# Designing a minibinder for a putative quinol monooxygenase

The target was a putative quinol monooxygenase from Prevotella.

Target sequence: MIRLNVFFEVKDAAQTAEIKGLCQELVEKSLKDNGNVAYDYFVSGTREGVMMICETWQNEEVLKAHMAAEHFTTLVPKIEALTKNGLKLEQFAF

Starting binder: SISNLDEVSIAYYALGIMRKLIEEYPPEEAVKILEEILKEDGIDEEQIEEGVEFAKKWLEARSQ

Folding the sequences together gives this model.
């Protein structure tokens, strides 16, 4: 299986509701993608504006298909544009 | 092994590069340079197209 942990910080506190709405739509659509095992976003309980998206995929093939999906190609760039320093990716196979 | 995961993460890789390029280049030139960097990194043509498309969508999102 493949794990992705995507960390980011909201650029402007006033945009927190906007970035959460984008994340929610991405989660709802990505949970329906073939081979998704888990997909959710989280807000840090201790650091203002710090967030992450957590994903688990069955294999590289289904993950590649997810990254070609319209919701990924549309929403991920919008989310990234609202971040202070971009998206920080950790990925591993297990 | 972790090496094959970079190919499936092209969107994140391309966006990270593009963030730096727009500090030095106008958007149209930055897209051309991104494509060249991805080619030099040995990324296949299909993934290069995907990465460039993510970067273009990101530029549109930033200009709003």
């Amino acid at each position: 299986m493949i794990r992705l942990n995507v960390f980011f910080e909201v650029k402007d506190a006033a945009q927190t509701a906007e970035i959460k709405g984008l994340c929610q739509e991405l989660v709802e659509k990505s949970l329906k993608d073939n081979g998704n095992v888990a997909y959710d976003y989280f807000v840090s309980g201790t650091r203002e504006g710090v967030m992450m998206i957590c994903e688990t995929w069955q294999n590289e093939e289904v993950l590649k298909a997810h990254m070609a999906a319209e919701h990924f190609t549309t929403l991920v760039p919008k989310i990234e544009a609202l971040t202070k320093n971009g998206l920080k990716l950790e990925q591993f196979a297990f | 092994s972790i090496s094959n995961l970079d190919e499936v993460s092209i969107a994140y890789y391309a966006l990270g590069i593009m963030r730096k390029l727009i500090e030095e280049y106008p958007p149209e030139e930055a897209v051309k340079i991104l494509e060249e960097i991805l080619k030099e990194d040995g990324i296949d043509e299909e993934q290069i197209e995907e990465g460039v498309e993510f970067a273009k969508k990101w530029l549109e999102a930033r200009s709003q």

Every structure and binding outcome here was computed, and nothing was measured.

Round 1. The first substitution put asparagine in place of Lys57, on the binder's third helix. The starting design could not be reliably placed on the target, so the lysine had no known partner. The result was a predicted loss, and the start remained the running best. The variant had no settled position either, leaving no contacts to explain the drop.

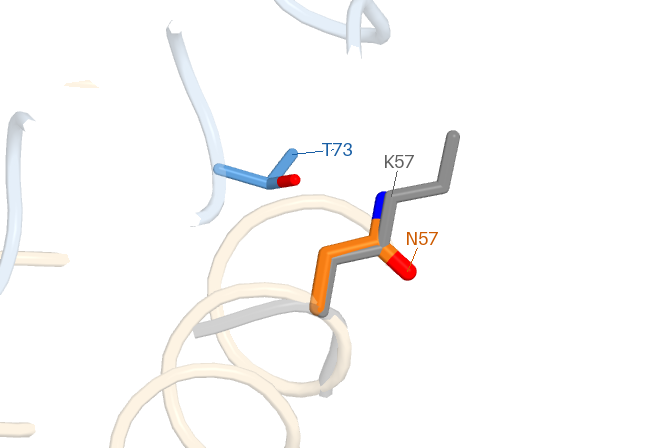
Asparagine (orange) in place of binder Lys57 (gray) near target Thr73 (blue), with the old binder overlaid on the new. In every panel, a dashed line is a polar contact in that particular model; the text follows the consensus of the predictions, so the two can differ.

Round 2. Leucine went in place of Val8, a residue on the binder's first helix with no established contacts. This was predicted to be neutral and was not kept. The binder still lacked a convincing placement.

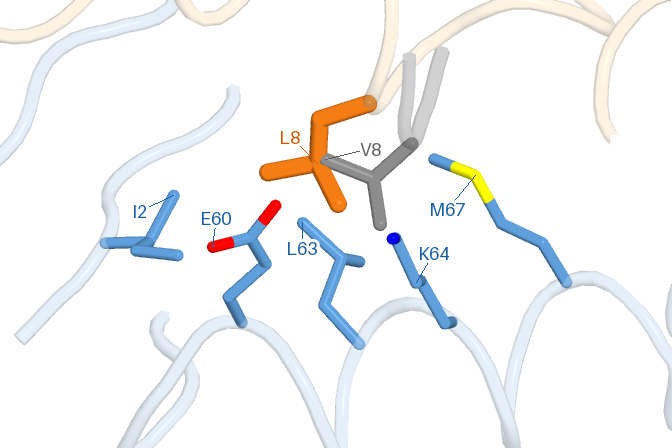
Leucine in place of binder Val8, with target Glu60, Leu63, Lys64 and Met67.

Round 3. Four substitutions came together in the still unplaced binder: phenylalanine in place of Ser9 and proline in place of Ala11 on the first helix, with leucine in place of Glu50 and asparagine in place of Lys57 on the third. The variant scored above the start and became the running best. It now had a defined interface, where Phe9 lay against target Leu4, Met67, Leu89 and Gln91, Pro11 met target Phe72, and Leu50 touched target Ala68. Binder Asn57 hydrogen-bonded to the backbone of target Thr73 and rested on Pro77. The added nonpolar surface probably suited this largely hydrophobic patch, though no single substitution could take the credit.

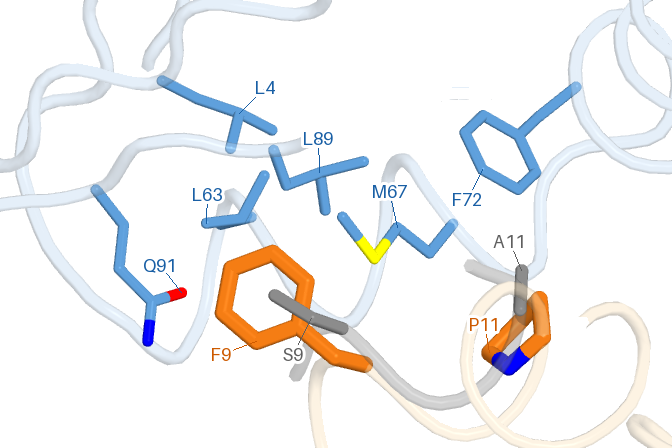
Phenylalanine and proline in place of binder Ser9 and Ala11, with target Leu4, Met67, Phe72 and Leu89.

Round 4. The binder's third helix received arginine in place of Phe54 and phenylalanine in place of Asn57. Both old residues had touched target Thr73 and Pro77, and the ring had also reached Phe72 and Val76. The pair was predicted to be strongly deleterious and was dropped. No reliable complex emerged, perhaps because a charge entered a nonpolar site just as a hydrogen bond was removed.

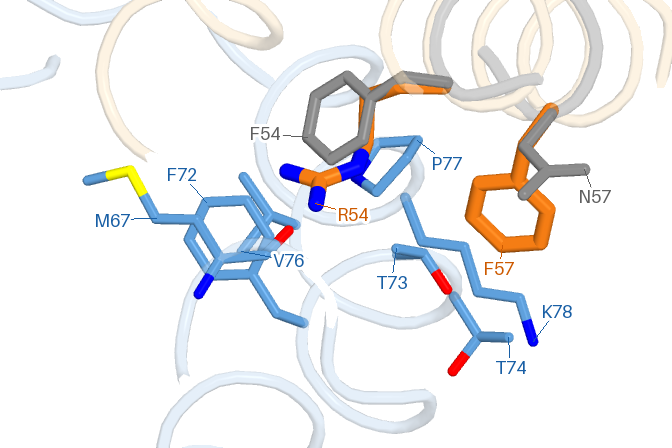
Arginine and phenylalanine in place of binder Phe54 and Asn57, overlaid on the earlier complex near target Phe72, Thr73 and Pro77.

Round 5. Alanine was tried in place of Ile10, a first-helix residue with no consistent target contact. It scored about level with the running best and was set aside. The alanine found no partner either, and binder Arg19 lost its contact with target Gly86 at no apparent cost.

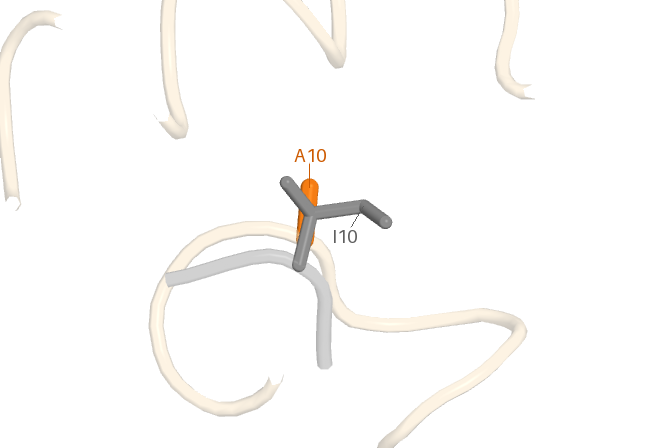
Alanine in place of binder Ile10.

Round 6. The first helix took methionine in place of Pro11 and leucine in place of Arg19. The proline had touched target Phe72. The arginine had formed a salt bridge with target Glu80, hydrogen-bonded to the Lys84 backbone and lain along Asn85 and Gly86. A large predicted loss ruled the pair out. The binder's position became uncertain, plausibly because leucine could not supply those polar bonds, although the longer methionine may also have interfered.

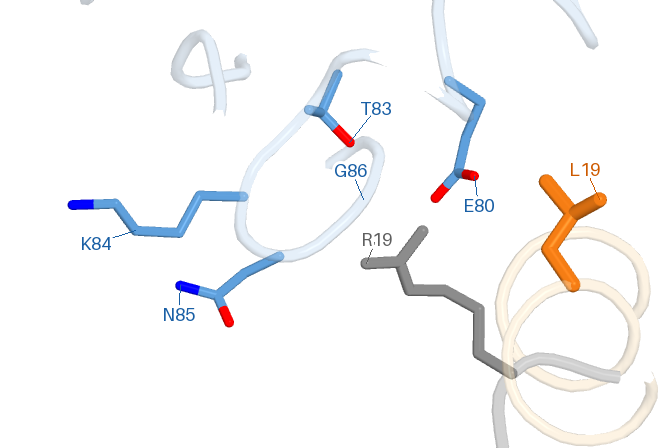
Leucine in place of binder Arg19, with target Glu80 and Thr83 through Gly86.

Round 7. Leucine went in place of binder Phe54, whose ring had sat against target Phe72, Thr73, Val76 and Pro77. This brought a large predicted gain and a new running best. Leucine kept all those partners except Val76, while binder Arg19 stopped pressing against target Glu80 but retained the salt bridge. The contacts did not explain the gain, though a smaller nonpolar side chain may have let the helix sit more comfortably.

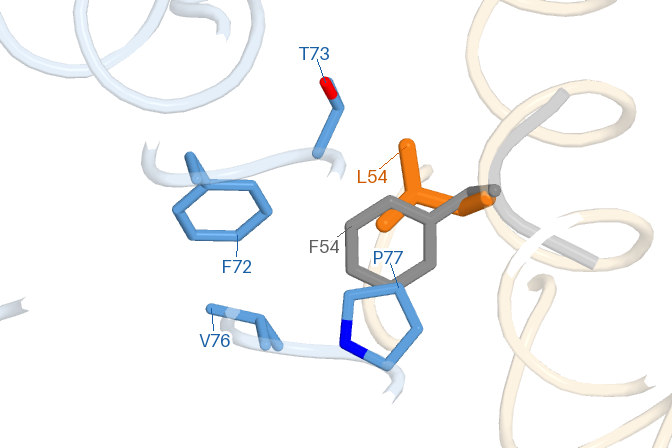
Leucine in place of binder Phe54, with target Phe72, Thr73, Val76 and Pro77.

Round 8. Next came histidine in place of binder Leu54, which had contacted target Phe72, Thr73 and Pro77. It scored far below the running best, so leucine stayed. The variant had no dependable placement, suggesting that a polar ring was a poor match for this mostly nonpolar surface.

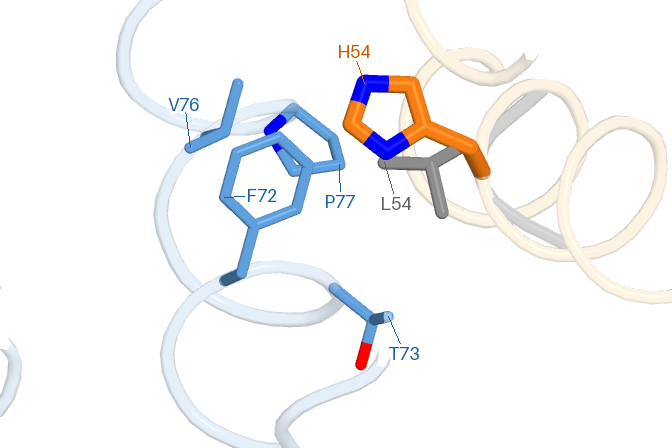
Histidine in place of binder Leu54, with target Phe72, Thr73, Val76 and Pro77.

Round 9. The binder received glutamine in place of Arg19, tyrosine in place of Leu54 and, on the third helix, histidine in place of Ala61. On the target, the arginine had held Glu80 and the nearby loop, the leucine had covered the Phe72 patch, and the alanine had touched Lys78. The set was expected to hurt badly and was discarded. No clear interface remained, and either the missing charge or the added bulk could have been responsible.

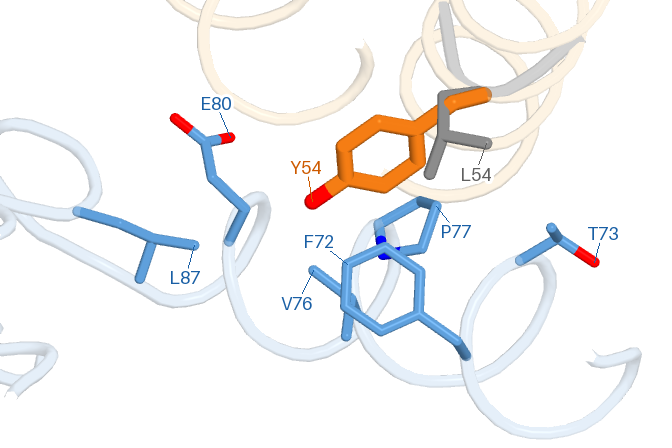
Tyrosine in place of binder Leu54, overlaid on the earlier complex near target Phe72, Thr73, Val76 and Pro77.

Round 10. The only substitution was tyrosine in place of binder Arg19, which had paired with target Glu80, hydrogen-bonded to the Thr83 backbone and touched Asn85 and Gly86. The predicted loss was large, and arginine was retained. This change alone left the binder without a settled position, so the long, positively charged side chain probably served as an anchor.

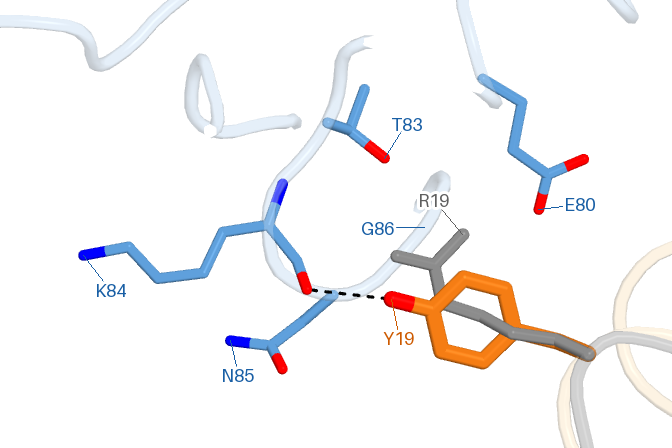
Tyrosine in place of binder Arg19, with target Glu80 and Thr83 through Gly86.

Round 11. The third helix took tryptophan in place of both Leu50 and Leu54, plus leucine in place of Arg62. The old leucines had met target Ala68 and the Phe72 patch respectively, while the arginine had only grazed target Ala81. Scoring far below the running best, the variant was dropped. It could not be placed reliably, perhaps because two bulky rings held the helix away from the target.

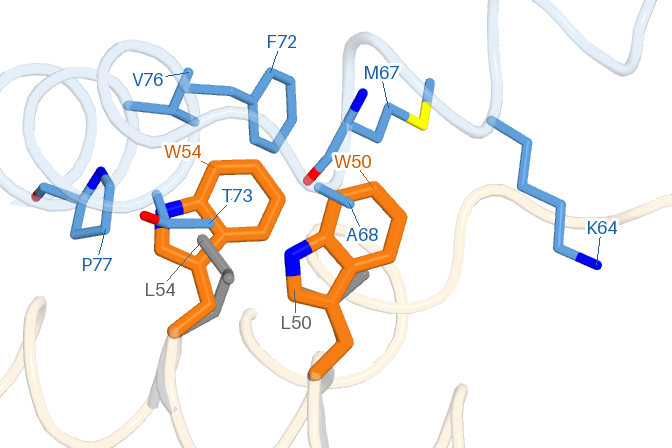
Tryptophans in place of binder Leu50 and Leu54, overlaid on the earlier complex near target Ala68, Phe72, Thr73 and Pro77.

Round 12. On the first helix, valine went in place of Leu5, leucine in place of Tyr12 and glutamate in place of Arg19. Leu5 had touched target Gln91 and made a backbone hydrogen bond to Glu60. The tyrosine had nestled among target Val6, Met67, Phe72, Leu87 and Leu89, and the arginine had paired with Glu80. The combination was predicted to be highly deleterious and was not kept. The defined interface disappeared, with charge reversal and the loss of a well-surrounded ring both plausible causes.

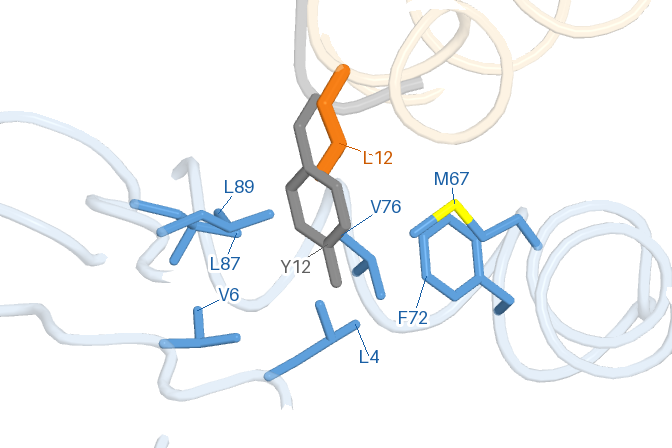
Leucine in place of binder Tyr12, with target Val6, Met67, Phe72, Leu87 and Leu89.

Round 13. Glutamate in place of binder Arg19 was combined with tyrosine in place of Trp58 and glutamate in place of Ala61. The arginine had bridged to target Glu80, and the alanine had touched Lys78. The third-helix tryptophan had covered target Pro77, Glu80 and Ala81, hydrogen-bonding to Glu80. A large predicted loss left the running best unchanged. The binder still docked, with Tyr58 against target Glu80 and Ala81, and its Glu61 against target Lys78. Binder Glu19 hydrogen-bonded to the target's Gly86 backbone but sat close to Glu80, making repulsion a likely contributor.

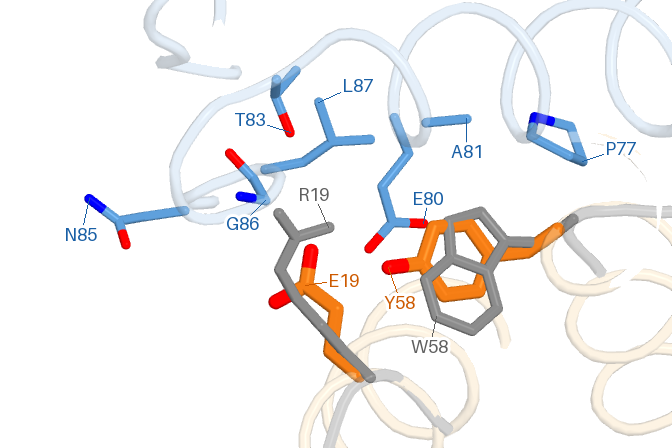
Glutamate and tyrosine in place of binder Arg19 and Trp58, with target Pro77, Glu80, Ala81 and Gly86.

Round 14. The binder took tyrosine in place of Phe9, tryptophan in place of Tyr12 and aspartate in place of Leu54. On the target, the phenylalanine had touched Leu4, Leu89 and Gln91, the tyrosine the hydrophobic cluster around Met67, and the leucine the Phe72 patch. These substitutions were expected to hurt severely, and none was carried forward. No trustworthy complex formed, possibly because the larger rings crowded the site or because aspartate was costly to bury.

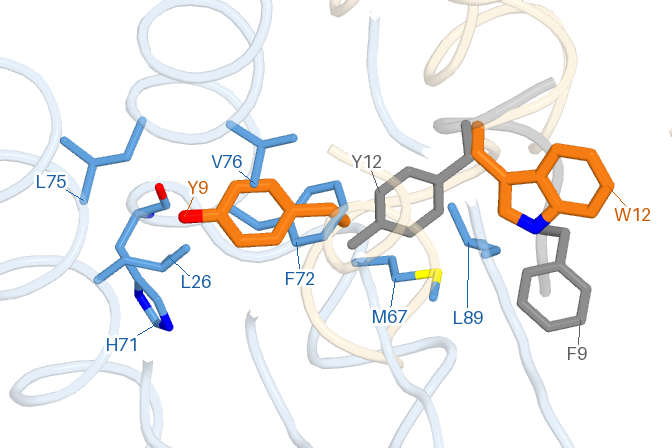
Tyrosine and tryptophan in place of binder Phe9 and Tyr12, overlaid on the earlier complex near target Met67, Phe72 and Leu89.

Round 15. Tyrosine was tried alone in place of binder Trp58, which had lain over target Pro77, Glu80 and Ala81. It was predicted to be beneficial and joined the running best. Tyrosine kept those partners without the hydrogen bond to Glu80, and binder Arg62 came near the similarly charged target Lys11. Neither change explained the gain, but the result pointed to the glutamates as the trouble in round 13.

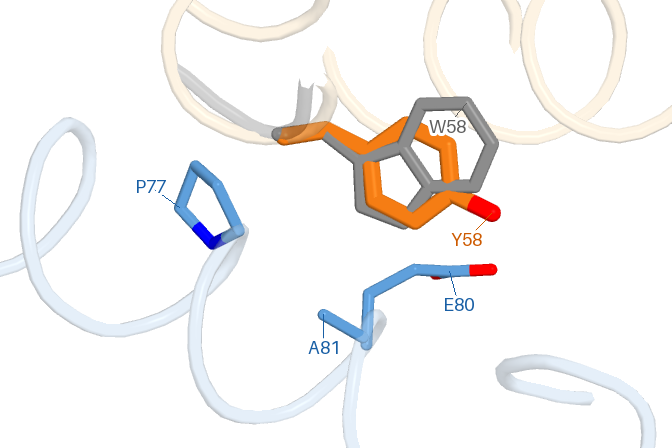
Tyrosine in place of binder Trp58, with target Pro77, Glu80 and Ala81.

Round 16. Leucine went in place of binder Val8, which had touched target Glu60 and Lys64, and valine in place of binder Leu54, which had touched target Phe72, Thr73 and Pro77. The pair scored above the running best and was adopted. Leu8 additionally reached target Met67, Val54 kept only target Thr73, and binder Leu15 gained a contact with target Glu80. Leucine's extra reach, neutral in round 2, may have mattered once an interface existed, but its effect could not be separated from valine's.

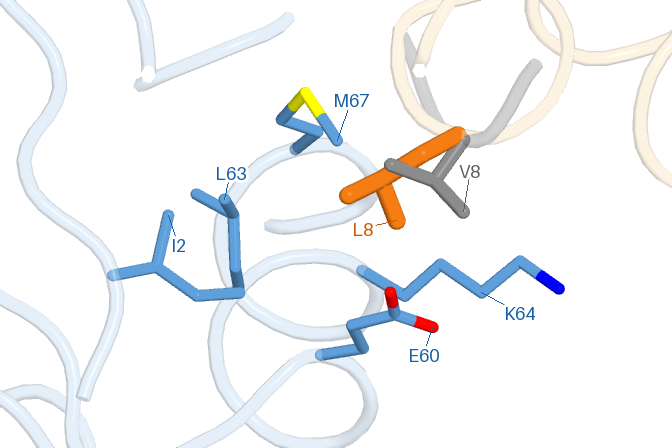
Leucine in place of binder Val8, with target Glu60, Lys64 and Met67.

Round 17. The binder received alanine in place of Ile10 on the first helix, with valine in place of Ile48 and lysine in place of Glu60 on the third. None of the old residues had consistently touched the target. The outcome was a predicted gain, and all three were kept. The new residues made no steady contacts either, but binder Gln47 now met target Lys64. Any benefit was probably indirect, perhaps through a shift in helix packing.

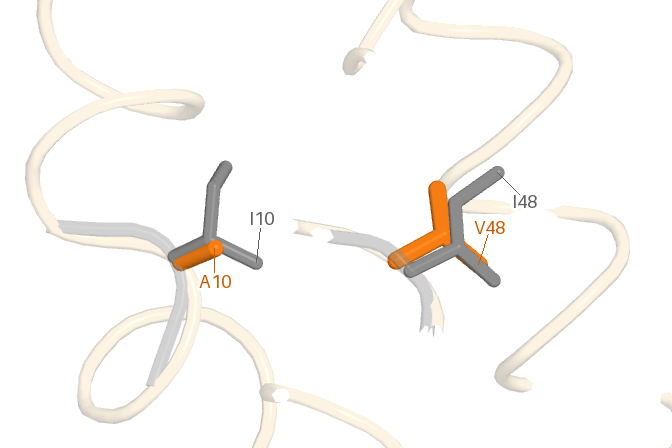
Alanine and valine in place of binder Ile10 and Ile48.

The best design overall carried the substitutions accumulated through rounds 3, 7, 15, 16 and 17. It scored far above the start and had a confidently predicted interface.

Final binder: SISNLDELFAPYYALGIMRKLIEEYPPEEAVKILEEILKEDGIDEEQVELGVEVAKNYLKARSQ

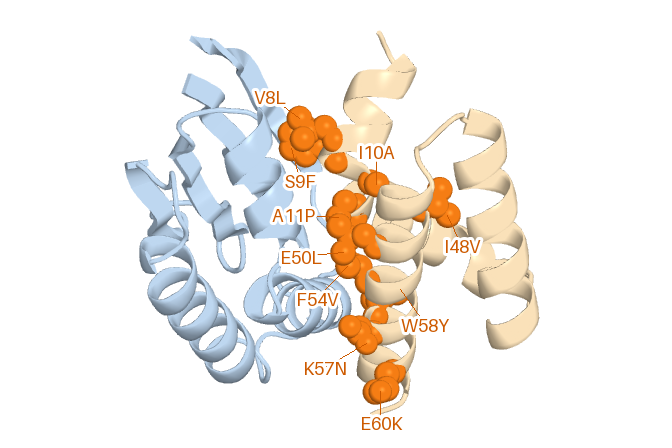
The final complex, with the target in pale blue, the binder in pale orange and side chains that differ from the start as orange spheres.

Against this target, the predictions favored a nonpolar face on the binder's first helix. Leu8, Phe9, Pro11 and Tyr12 together covered the target surface around Met67, Phe72 and Leu89. They also favored arginine at binder position 19, opposite target Glu80. Every variant that replaced it scored far below the running best, although only tyrosine was tested alone.

On the third helix, the predictions favored a modest aliphatic side chain at position 54: leucine, or valine when paired with Leu8. Tyrosine was preferred to tryptophan at 58. Binder Leu50 against target Ala68, Asn57 bonded to the target's Thr73 backbone, and the binder's small Ala61 beside target Lys78 rounded out that face, though their individual contributions were not established. The changes to avoid were removing or reversing the charge at 19 and putting a polar ring at 54. On the weaker evidence of combined substitutions, charged or very bulky residues at 54 and replacements for Tyr12 also looked unfavorable.